User: Which surface does this minibinder cover on its target, pyridoxamine 5'-phosphate oxidase from Actinomycetes?

Target: MTTGADLQRGRSLNERGWGVVDTAGLESLSAQECFRLLAKIPLGRVVYTDRALPAVLPVTFALHEKAVIIRTSAHSRLAVAATGKVVAFEADEYAESCVRSGWSVVAIGHAVKVTDPGELEVARQLGLRAWAPDAEDWYIRISVEIVSGRRLPS

Starting binder: SDPDNMTPEERARFEAARERLLRLAKEQGASPKLVEEFVAGGEEGARKKGSSVDAFLRFLEFFAQ

Folding the sequences together gives this model.
Amino acid sequence: MTTGADLQRGRSLNERGWGVVDTAGLESLSAQECFRLLAKIPLGRVVYTDRALPAVLPVTFALHEKAVIIRTSAHSRLAVAATGKVVAFEADEYAESCVRSGWSVVAIGHAVKVTDPGELEVARQLGLRAWAPDAEDWYIRISVEIVSGRRLPS
Amino acid sequence: SDPDNMTPEERARFEAARERLLRLAKEQGASPKLVEEFVAGGEEGARKKGSSVDAFLRFLEFFAQ
Repeated sequence: MTTGADLQRGRSLNERGWGVVDTAGLESLSAQECFRLLAKIPLGRVVYTDRALPAVLPVTFALHEKAVIIRTSAHSRLAVAATGKVVAFEADEYAESCVRSGWSVVAIGHAVKVTDPGELEVARQLGLRAWAPDAEDWYIRISVEIVSGRRLPS
Repeated sequence: SDPDNMTPEERARFEAARERLLRLAKEQGASPKLVEEFVAGGEEGARKKGSSVDAFLRFLEFFAQ
């Protein structure tokens, strides 16, 4: 039995109570719900450090086995600066202006270049936009190691 | 203000956000080293900008939600 005391103020980040509303009126999401929401939307933002400066890059992505998969090029700032590093990722969705509904999910994890031939075959089938200029399959995998999210209650 | 000279309030915000990330990491089985690397990268970037402590703290708090 989950105690009710830990649910009142949104005090505990280890609560199992998805749907707990914090003091700002936002419902905390379970990890399972976070992954479900990430699987439904193709756009997000990678946040990484580039030469000691924070950079934010909008990307198209797909979710596969708790990882964010991004198609890019070898010379992109993302590929050069973020590969081998801890990065953050964010995705959100909200309804049109007269309805207060929406969610935001954030994730943190290691970004690596996808090099295994089996993994590359899977990545090619995720429907990410074709990379035409280099004719090279350059995919980055962000293994989601920490995930959290919030939603406006309906 | 300057990241190297955070006010007591700014320092408290930083520590609270970092602690929330550490609790999330423990809860989800992630290494605390992941959190420290993430925080260190953001702090380094804010230092380079010289006066964006509030922006750095809002960034960190956003990912510590």

Model: It covers a largely nonpolar face made of strands, including the target's Val47, Val86, Ala88, Val106, Ile108 and Ile146. All three binder helices contact it. Every structure and binding outcome here is a computed prediction, not an assay measurement.

User: Is the p.Phe59Glu/p.Phe63Tyr variant worse at binding than the starting design?

Model: No, they're predicted to be comparable, so the start remains the running best. Both third-helix phenylalanines touch the target's Val47, and Phe63 also reaches Ala88 and Val106. The variant cannot be placed reliably, so contacts don't explain why the added polarity is tolerated.

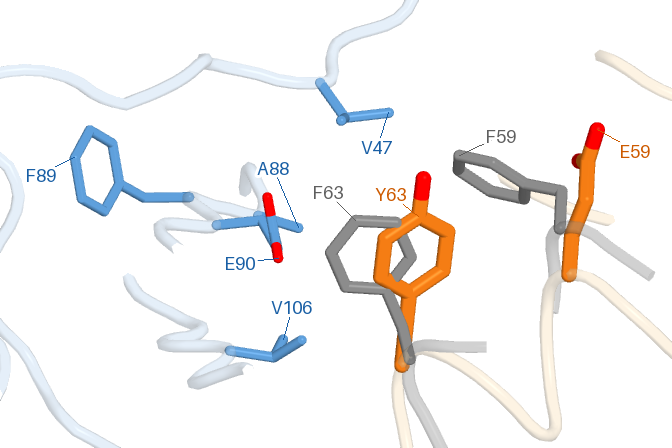
The p.Phe59Glu/p.Phe63Tyr replacements near the target's Val47, Ala88 and Val106, with old side chains gray, new ones orange and target residues blue. These views use one predicted model apiece and draw its polar contacts as dashes; a bond that most other predictions lack is treated as absent in the text.

User: What's the binding verdict on p.Glu37Gln/p.Phe38Asn?

Model: Unfavorable: weaker predicted binding. Both original second-helix residues rest on the target's Val86, with Phe38 also covering Ala88 and Ile108. The new pose is uncertain. Losing the ring may matter, but this trial cannot separate the replacements.

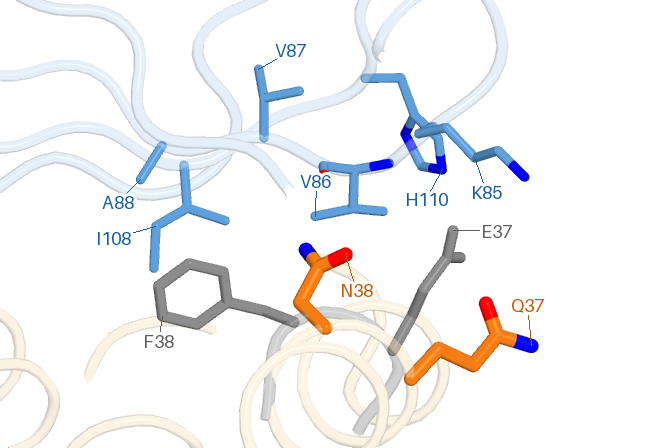
The p.Glu37Gln/p.Phe38Asn variant laid onto the earlier pose, near the target's Val86, Ala88 and Ile108.

User: Say what p.Gly41Gln does to the interaction with the target.

Model: It greatly tightens the modelled interaction and becomes the running best. Gly41, in the second helix, only grazes the target's Thr49. Glutamine hydrogen-bonds to the backbone of the target's Val86, probably supplying an anchor that glycine, with no side chain, cannot.

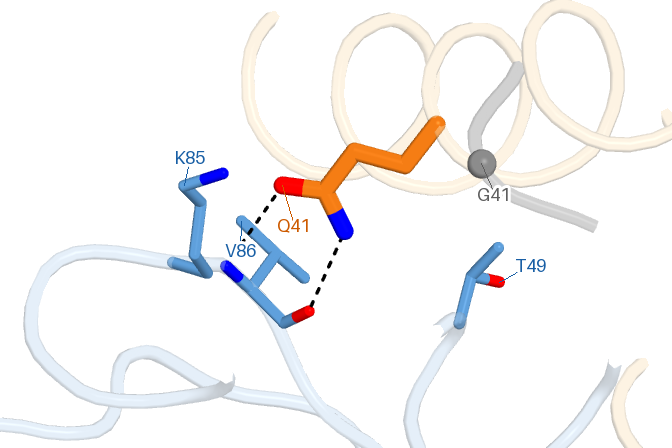
The p.Gly41Gln replacement beside the target's Thr49, Lys85 and Val86.

User: Choose one label for p.Gly50Pro/p.Phe63Trp: beneficial, detrimental, or neutral.

Model: Detrimental, by prediction. Loop position 50 has no lasting target contact either way. Trp63 keeps phenylalanine's partners and adds the target's Phe89 and Glu90, while the binder's Phe62 loses Glu90 and Gln65 loses Arg150. The larger ring may displace its neighbors, or proline may strain the loop.

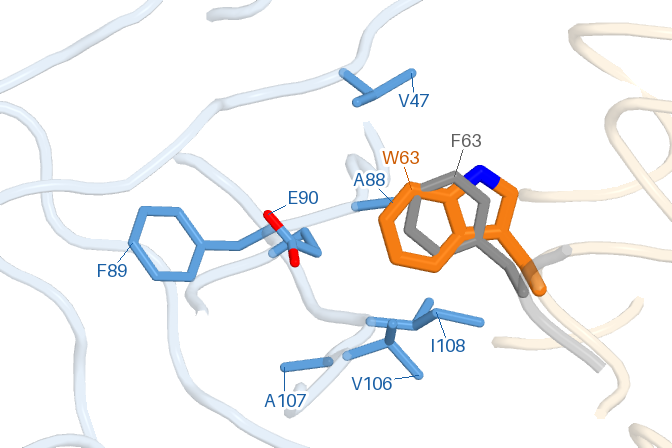
The p.Phe63Trp replacement near the target's Val47, Phe89, Glu90 and Val106.

User: Does p.Leu24Val do anything to binding at all?

Model: Yes, it sharply weakens predicted binding. Leu24, in the first helix, lies against the target's Ile146 and Ser148. No dependable pose emerges with valine, which is shorter and less suited to helices, so being nonpolar seems insufficient here.

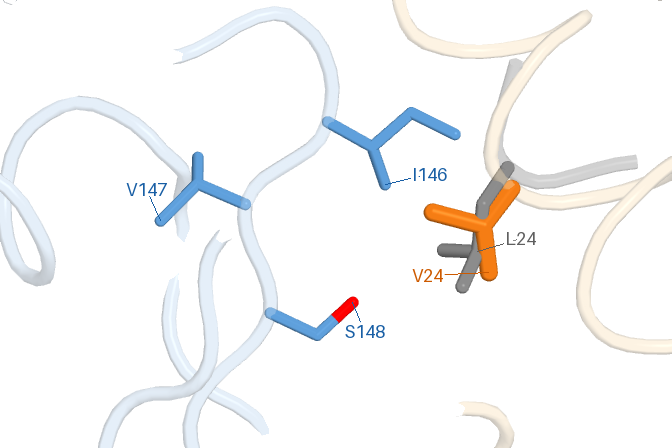
The p.Leu24Val replacement beside the target's Ile146 and Ser148.

User: Is the p.Leu34Gln/p.Phe59Met variant worse at binding than the running best?

Model: Yes, far worse in the prediction, with no settled pose. Leu34, in the second helix, nestles among the target's Val86, Ile108, Gly109, Glu145 and Ile146, while Phe59 covers Val47 and Pro54. A polar amide plausibly suits Leu34's greasy site poorly, though methionine may contribute.

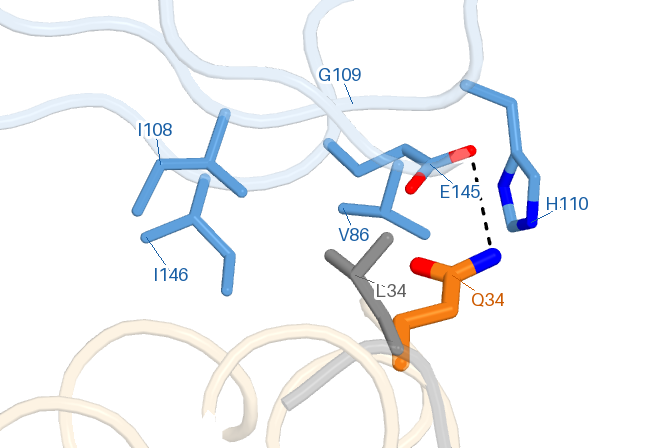
The p.Leu34Gln replacement among the target's Val86, Ile108 and Ile146.

User: What's the binding verdict on p.Gln28Trp/p.Gly45Asn?

Model: Strongly unfavorable: much weaker predicted binding. The first helix's Gln28 hydrogen-bonds to the backbone of the target's Val147, and the second helix's Gly45 skims Ala52. The variant's placement is unclear. Tryptophan may sacrifice that bond, or asparagine may crowd a close approach.

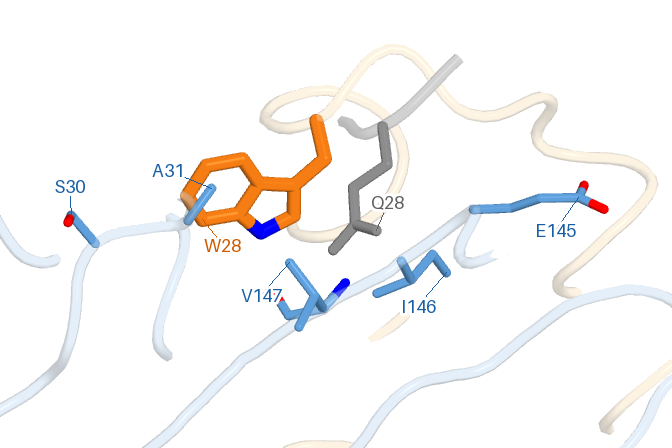
The p.Gln28Trp replacement near the target's Ile146 and Val147.

User: Say what p.Leu24Glu does to the interaction with the target.

Model: It severely loosens the computed interaction and leaves the pose unresolved. Glutamate brings a charge where leucine meets the target's Ile146 and Ser148. Together with the valine trial, this suggests the site needs both leucine's shape and its nonpolar character.

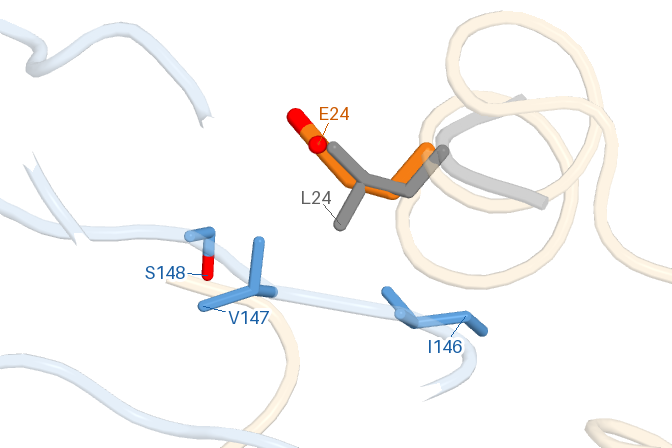
The p.Leu24Glu replacement beside the target's Ile146 and Ser148.

User: Choose one label for p.Lys49Thr: beneficial, detrimental, or neutral.

Model: Beneficial in the model, making it the running best. The binder's Lys49, in the second helix, has no stable target contact at this stage, whereas threonine settles against the target's Leu53. A compact side chain with a methyl group probably suits leucine better than a flexible, charged one.

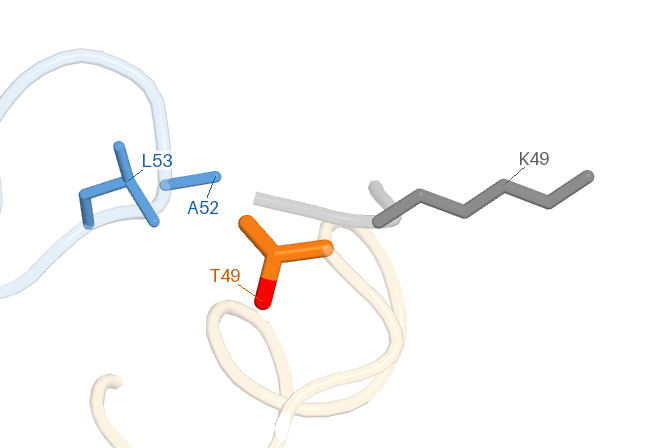
The p.Lys49Thr replacement near the target's Ala52 and Leu53.

User: Does p.Ala30Pro/p.Phe62Lys do anything to binding at all?

Model: Yes, it weakens predicted binding considerably. In the loop, Pro30 keeps alanine's contact with the target's Glu145 and adds Ile146. In the third helix, Lys62 still touches Val106 and turns phenylalanine's packing against Glu90 into a salt bridge. However, the binder's Phe63 loses Val47 and Ala88. An exposed ion pair may not repay lost nonpolar packing, though proline could also be responsible.

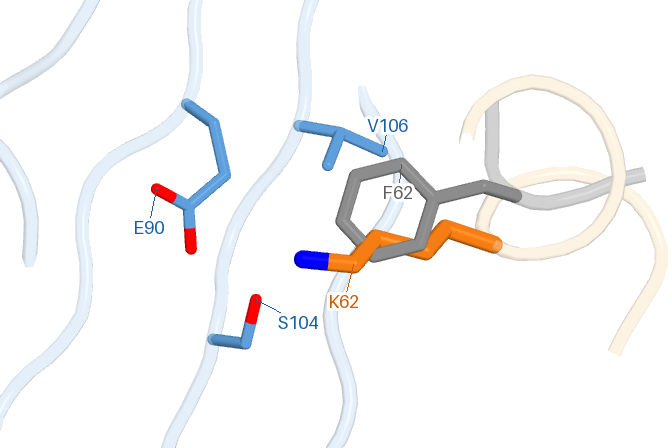
The p.Phe62Lys replacement beside the target's Glu90 and Val106.

User: Is the p.Phe38Asn variant worse at binding than the running best?

Model: Yes, it is predicted to be far worse, and its position on the target is uncertain. This time the replacement stands alone. Small, polar asparagine presumably cannot cover the target's Val86, Ala88 and Ile108 as the ring does.

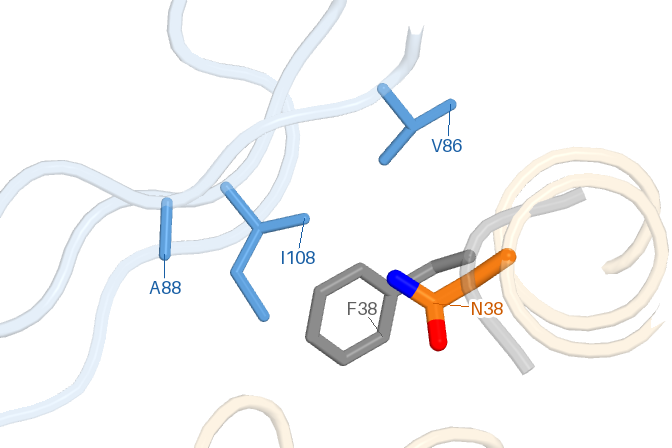
The p.Phe38Asn replacement near the target's Val86, Ala88 and Ile108.

User: What's the binding verdict on p.Thr49Lys/p.Phe63Met?

Model: Unfavorable: weaker binding is expected. Restoring lysine gives up the contact with the target's Leu53, and Met63 keeps Ala88 and Val106 but loses Val47. Undoing the earlier threonine gain could account for the drop, so methionine's role is unclear.

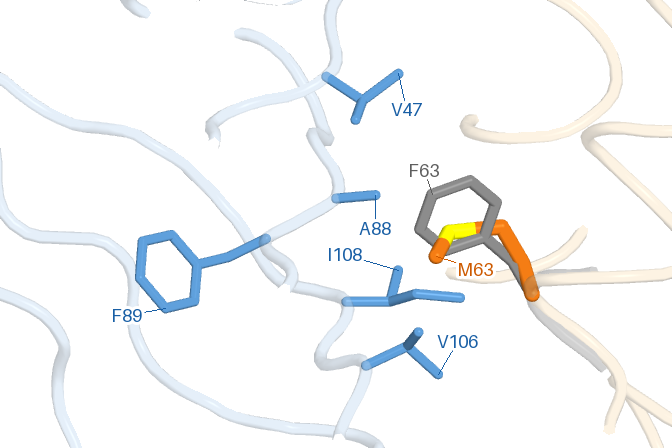
The p.Phe63Met replacement near the target's Val47, Ala88 and Val106.

User: Say what p.Leu34Phe does to the interaction with the target.

Model: It greatly loosens the predicted interaction, and no trustworthy pose results. Leucine fits among the target's Val86, Ile108 and Ile146. Phenylalanine is also nonpolar, but its rigid ring is probably too bulky there.

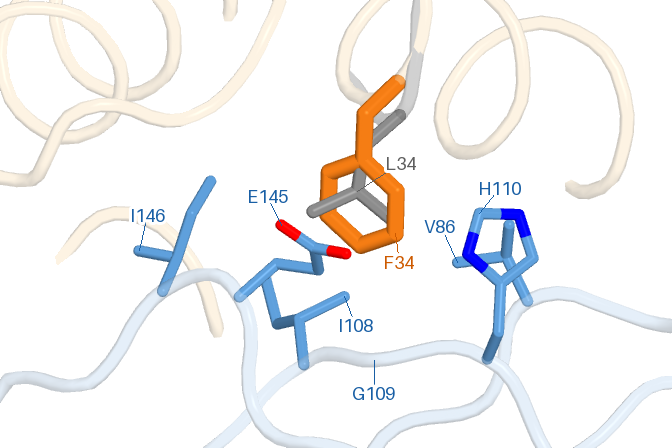
The p.Leu34Phe replacement among the target's Val86, Ile108, Gly109 and Ile146.

User: Choose one label for p.Ala30Leu: beneficial, detrimental, or neutral.

Model: Detrimental, by a wide predicted margin. Ala30 tucks against the target's Glu145 from the loop between the first two helices. The variant's pose is doubtful, but this turn may have little room for a larger side chain, which would fit the proline trial too.

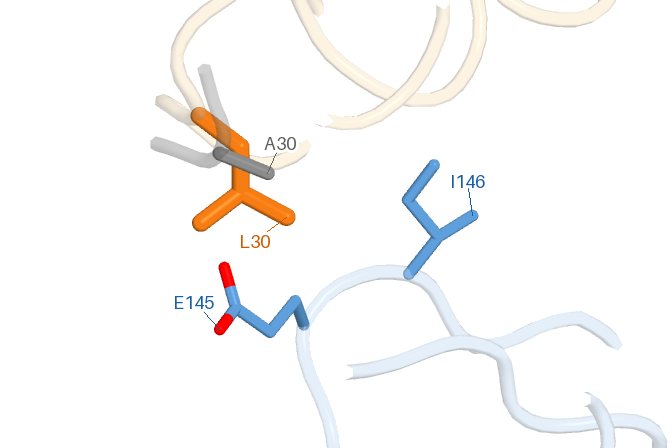
The p.Ala30Leu replacement beside the target's Glu145 and Ile146.

User: Does p.Ala55Glu/p.Phe63Ser do anything to binding at all?

Model: Yes, it strengthens predicted binding, and both replacements join the running best. Third-helix position 55 makes no regular contact before or after. Ser63 merely brushes the target's Ala88, Val106 and Ile108, giving up phenylalanine's packing. Meanwhile, the binder's Gln41 gains packing against Lys85 and Val86, and Phe38 reaches Val87. The binder may reseat slightly, but the contacts don't clearly explain the gain.

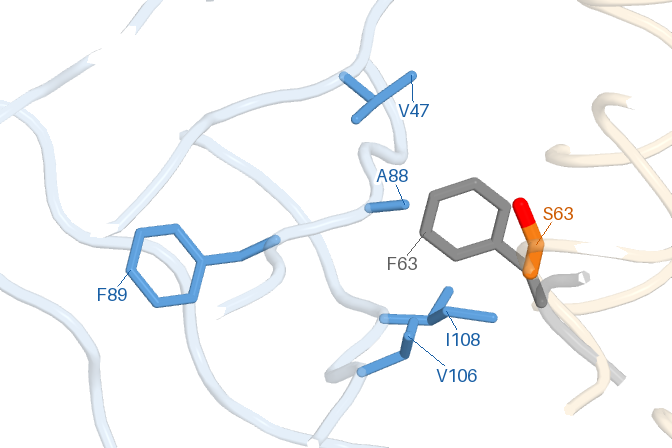
The p.Phe63Ser replacement near the target's Ala88, Val106 and Ile108.

User: Is the p.Ala25Thr/p.Gly45Ala variant worse at binding than the running best?

Model: No, it's predicted to be better, and both are kept. Thr25, in the first helix, retains alanine's contact with the target's Ile146. Ala45 rests on the target's Thr49, which glycine hardly reaches. The binder's own Thr49 shifts from Leu53 to Arg51. Alanine may fill a small gap and steady the helix, although neither replacement is tested alone.

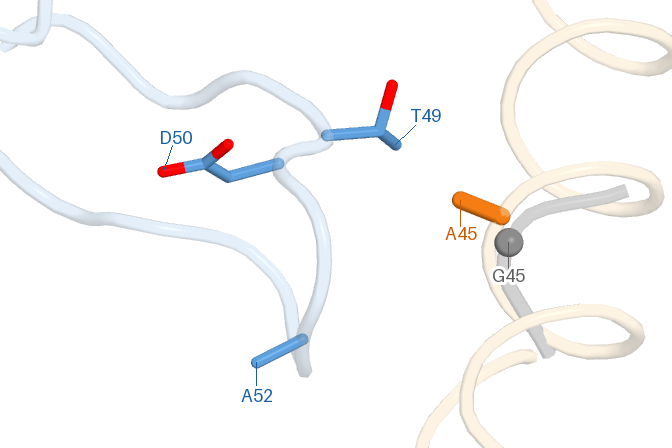
The p.Gly45Ala replacement beside the target's Thr49 and Ala52.

User: What's the binding verdict on p.Glu37Gln/p.Glu55Pro?

Model: Favorable: stronger computed binding, so both carry forward. Gln37 preserves glutamate's packing on the target's Val86 and its hydrogen bond to His110. Pro55 lies against Leu53 and Pro54, where glutamate only grazes Leu53, and the binder's Phe59 gains Tyr48, though Phe38 loses Val87 and Ala88. Proline's nonpolar ring plausibly suits that patch, but removing negative charge may also help.

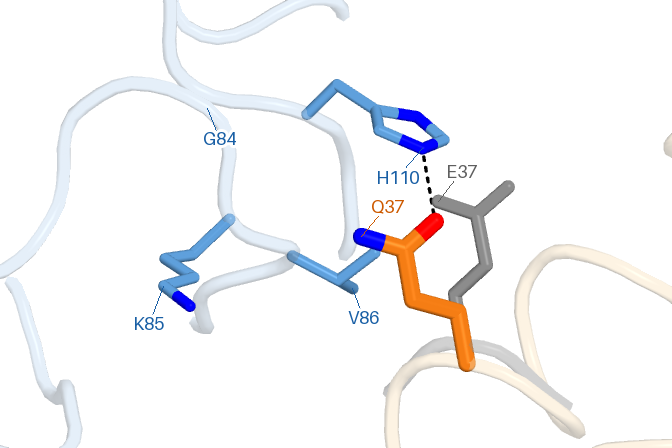
The p.Glu37Gln replacement near the target's Val86 and His110.

User: Say what p.Ala16Val/p.Phe38Tyr does to the interaction with the target.

Model: It loosens the modelled interaction. First-helix position 16 makes no sustained contact with either residue. Tyr38 keeps the target's Val86 and adds Val87, while the binder's Pro55 loses Pro54. The hydroxyl may be awkward on this nonpolar surface, or valine may unsettle the helix.

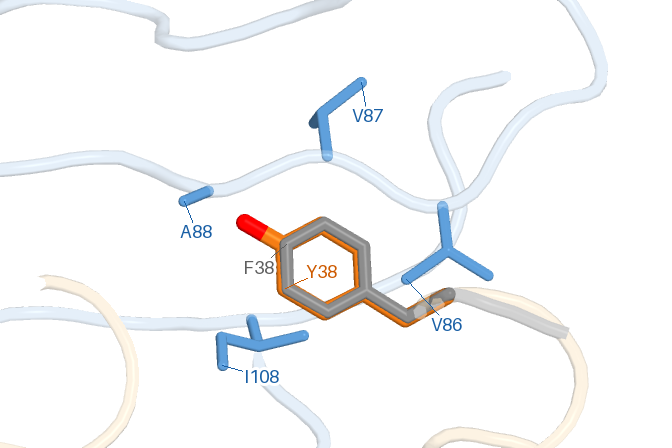
The p.Phe38Tyr replacement near the target's Val86 and Val87.

User: Which design comes out best overall?

Model: The one carrying p.Ala25Thr/p.Glu37Gln/p.Gly41Gln/p.Gly45Ala/p.Lys49Thr/p.Ala55Pro/p.Phe63Ser. It is predicted to bind far better than the start, with a confidently modelled interface.

Final binder: SDPDNMTPEERARFEAARERLLRLTKEQGASPKLVEQFVAQGEEAARKTGSSVDPFLRFLEFSAQ

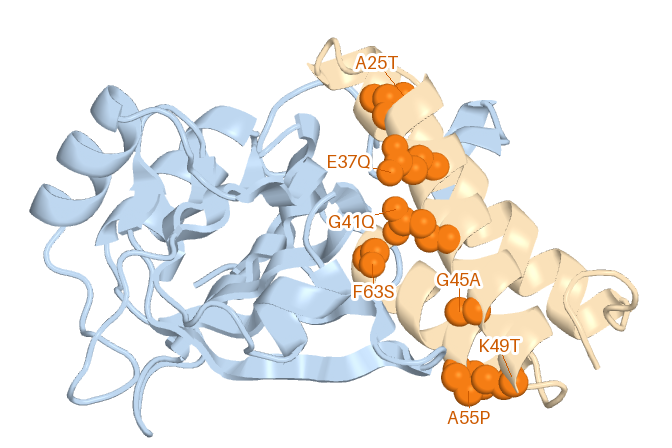
The final complex, with the target pale blue, the binder pale orange and side chains that differ from the start as orange spheres.

User: What does this target want from a binder?

Model: The predictions favor closely fitted nonpolar side chains: Leu24 on the target's Ile146, Leu34 among Val86, Ile108 and Ile146, and Phe38 on Val86. Around them, the binder's Gln41 and Gln28 hydrogen-bond to the backbone of the target's Val86 and Val147, and Gln37 bonds to His110.

Compact residues at binder positions 45, 49 and 55 appear to suit the target's Ala52, Leu53 and Pro54. The binder's Phe59 and Phe62 cover the target's Val47, although neither is tested alone, and position 63 does not need a ring.

The predictions argue against shortening or charging position 24, enlarging positions 30 or 34, and putting a small polar residue at 38. Extra contacts alone, even a salt bridge, do not ensure stronger predicted binding.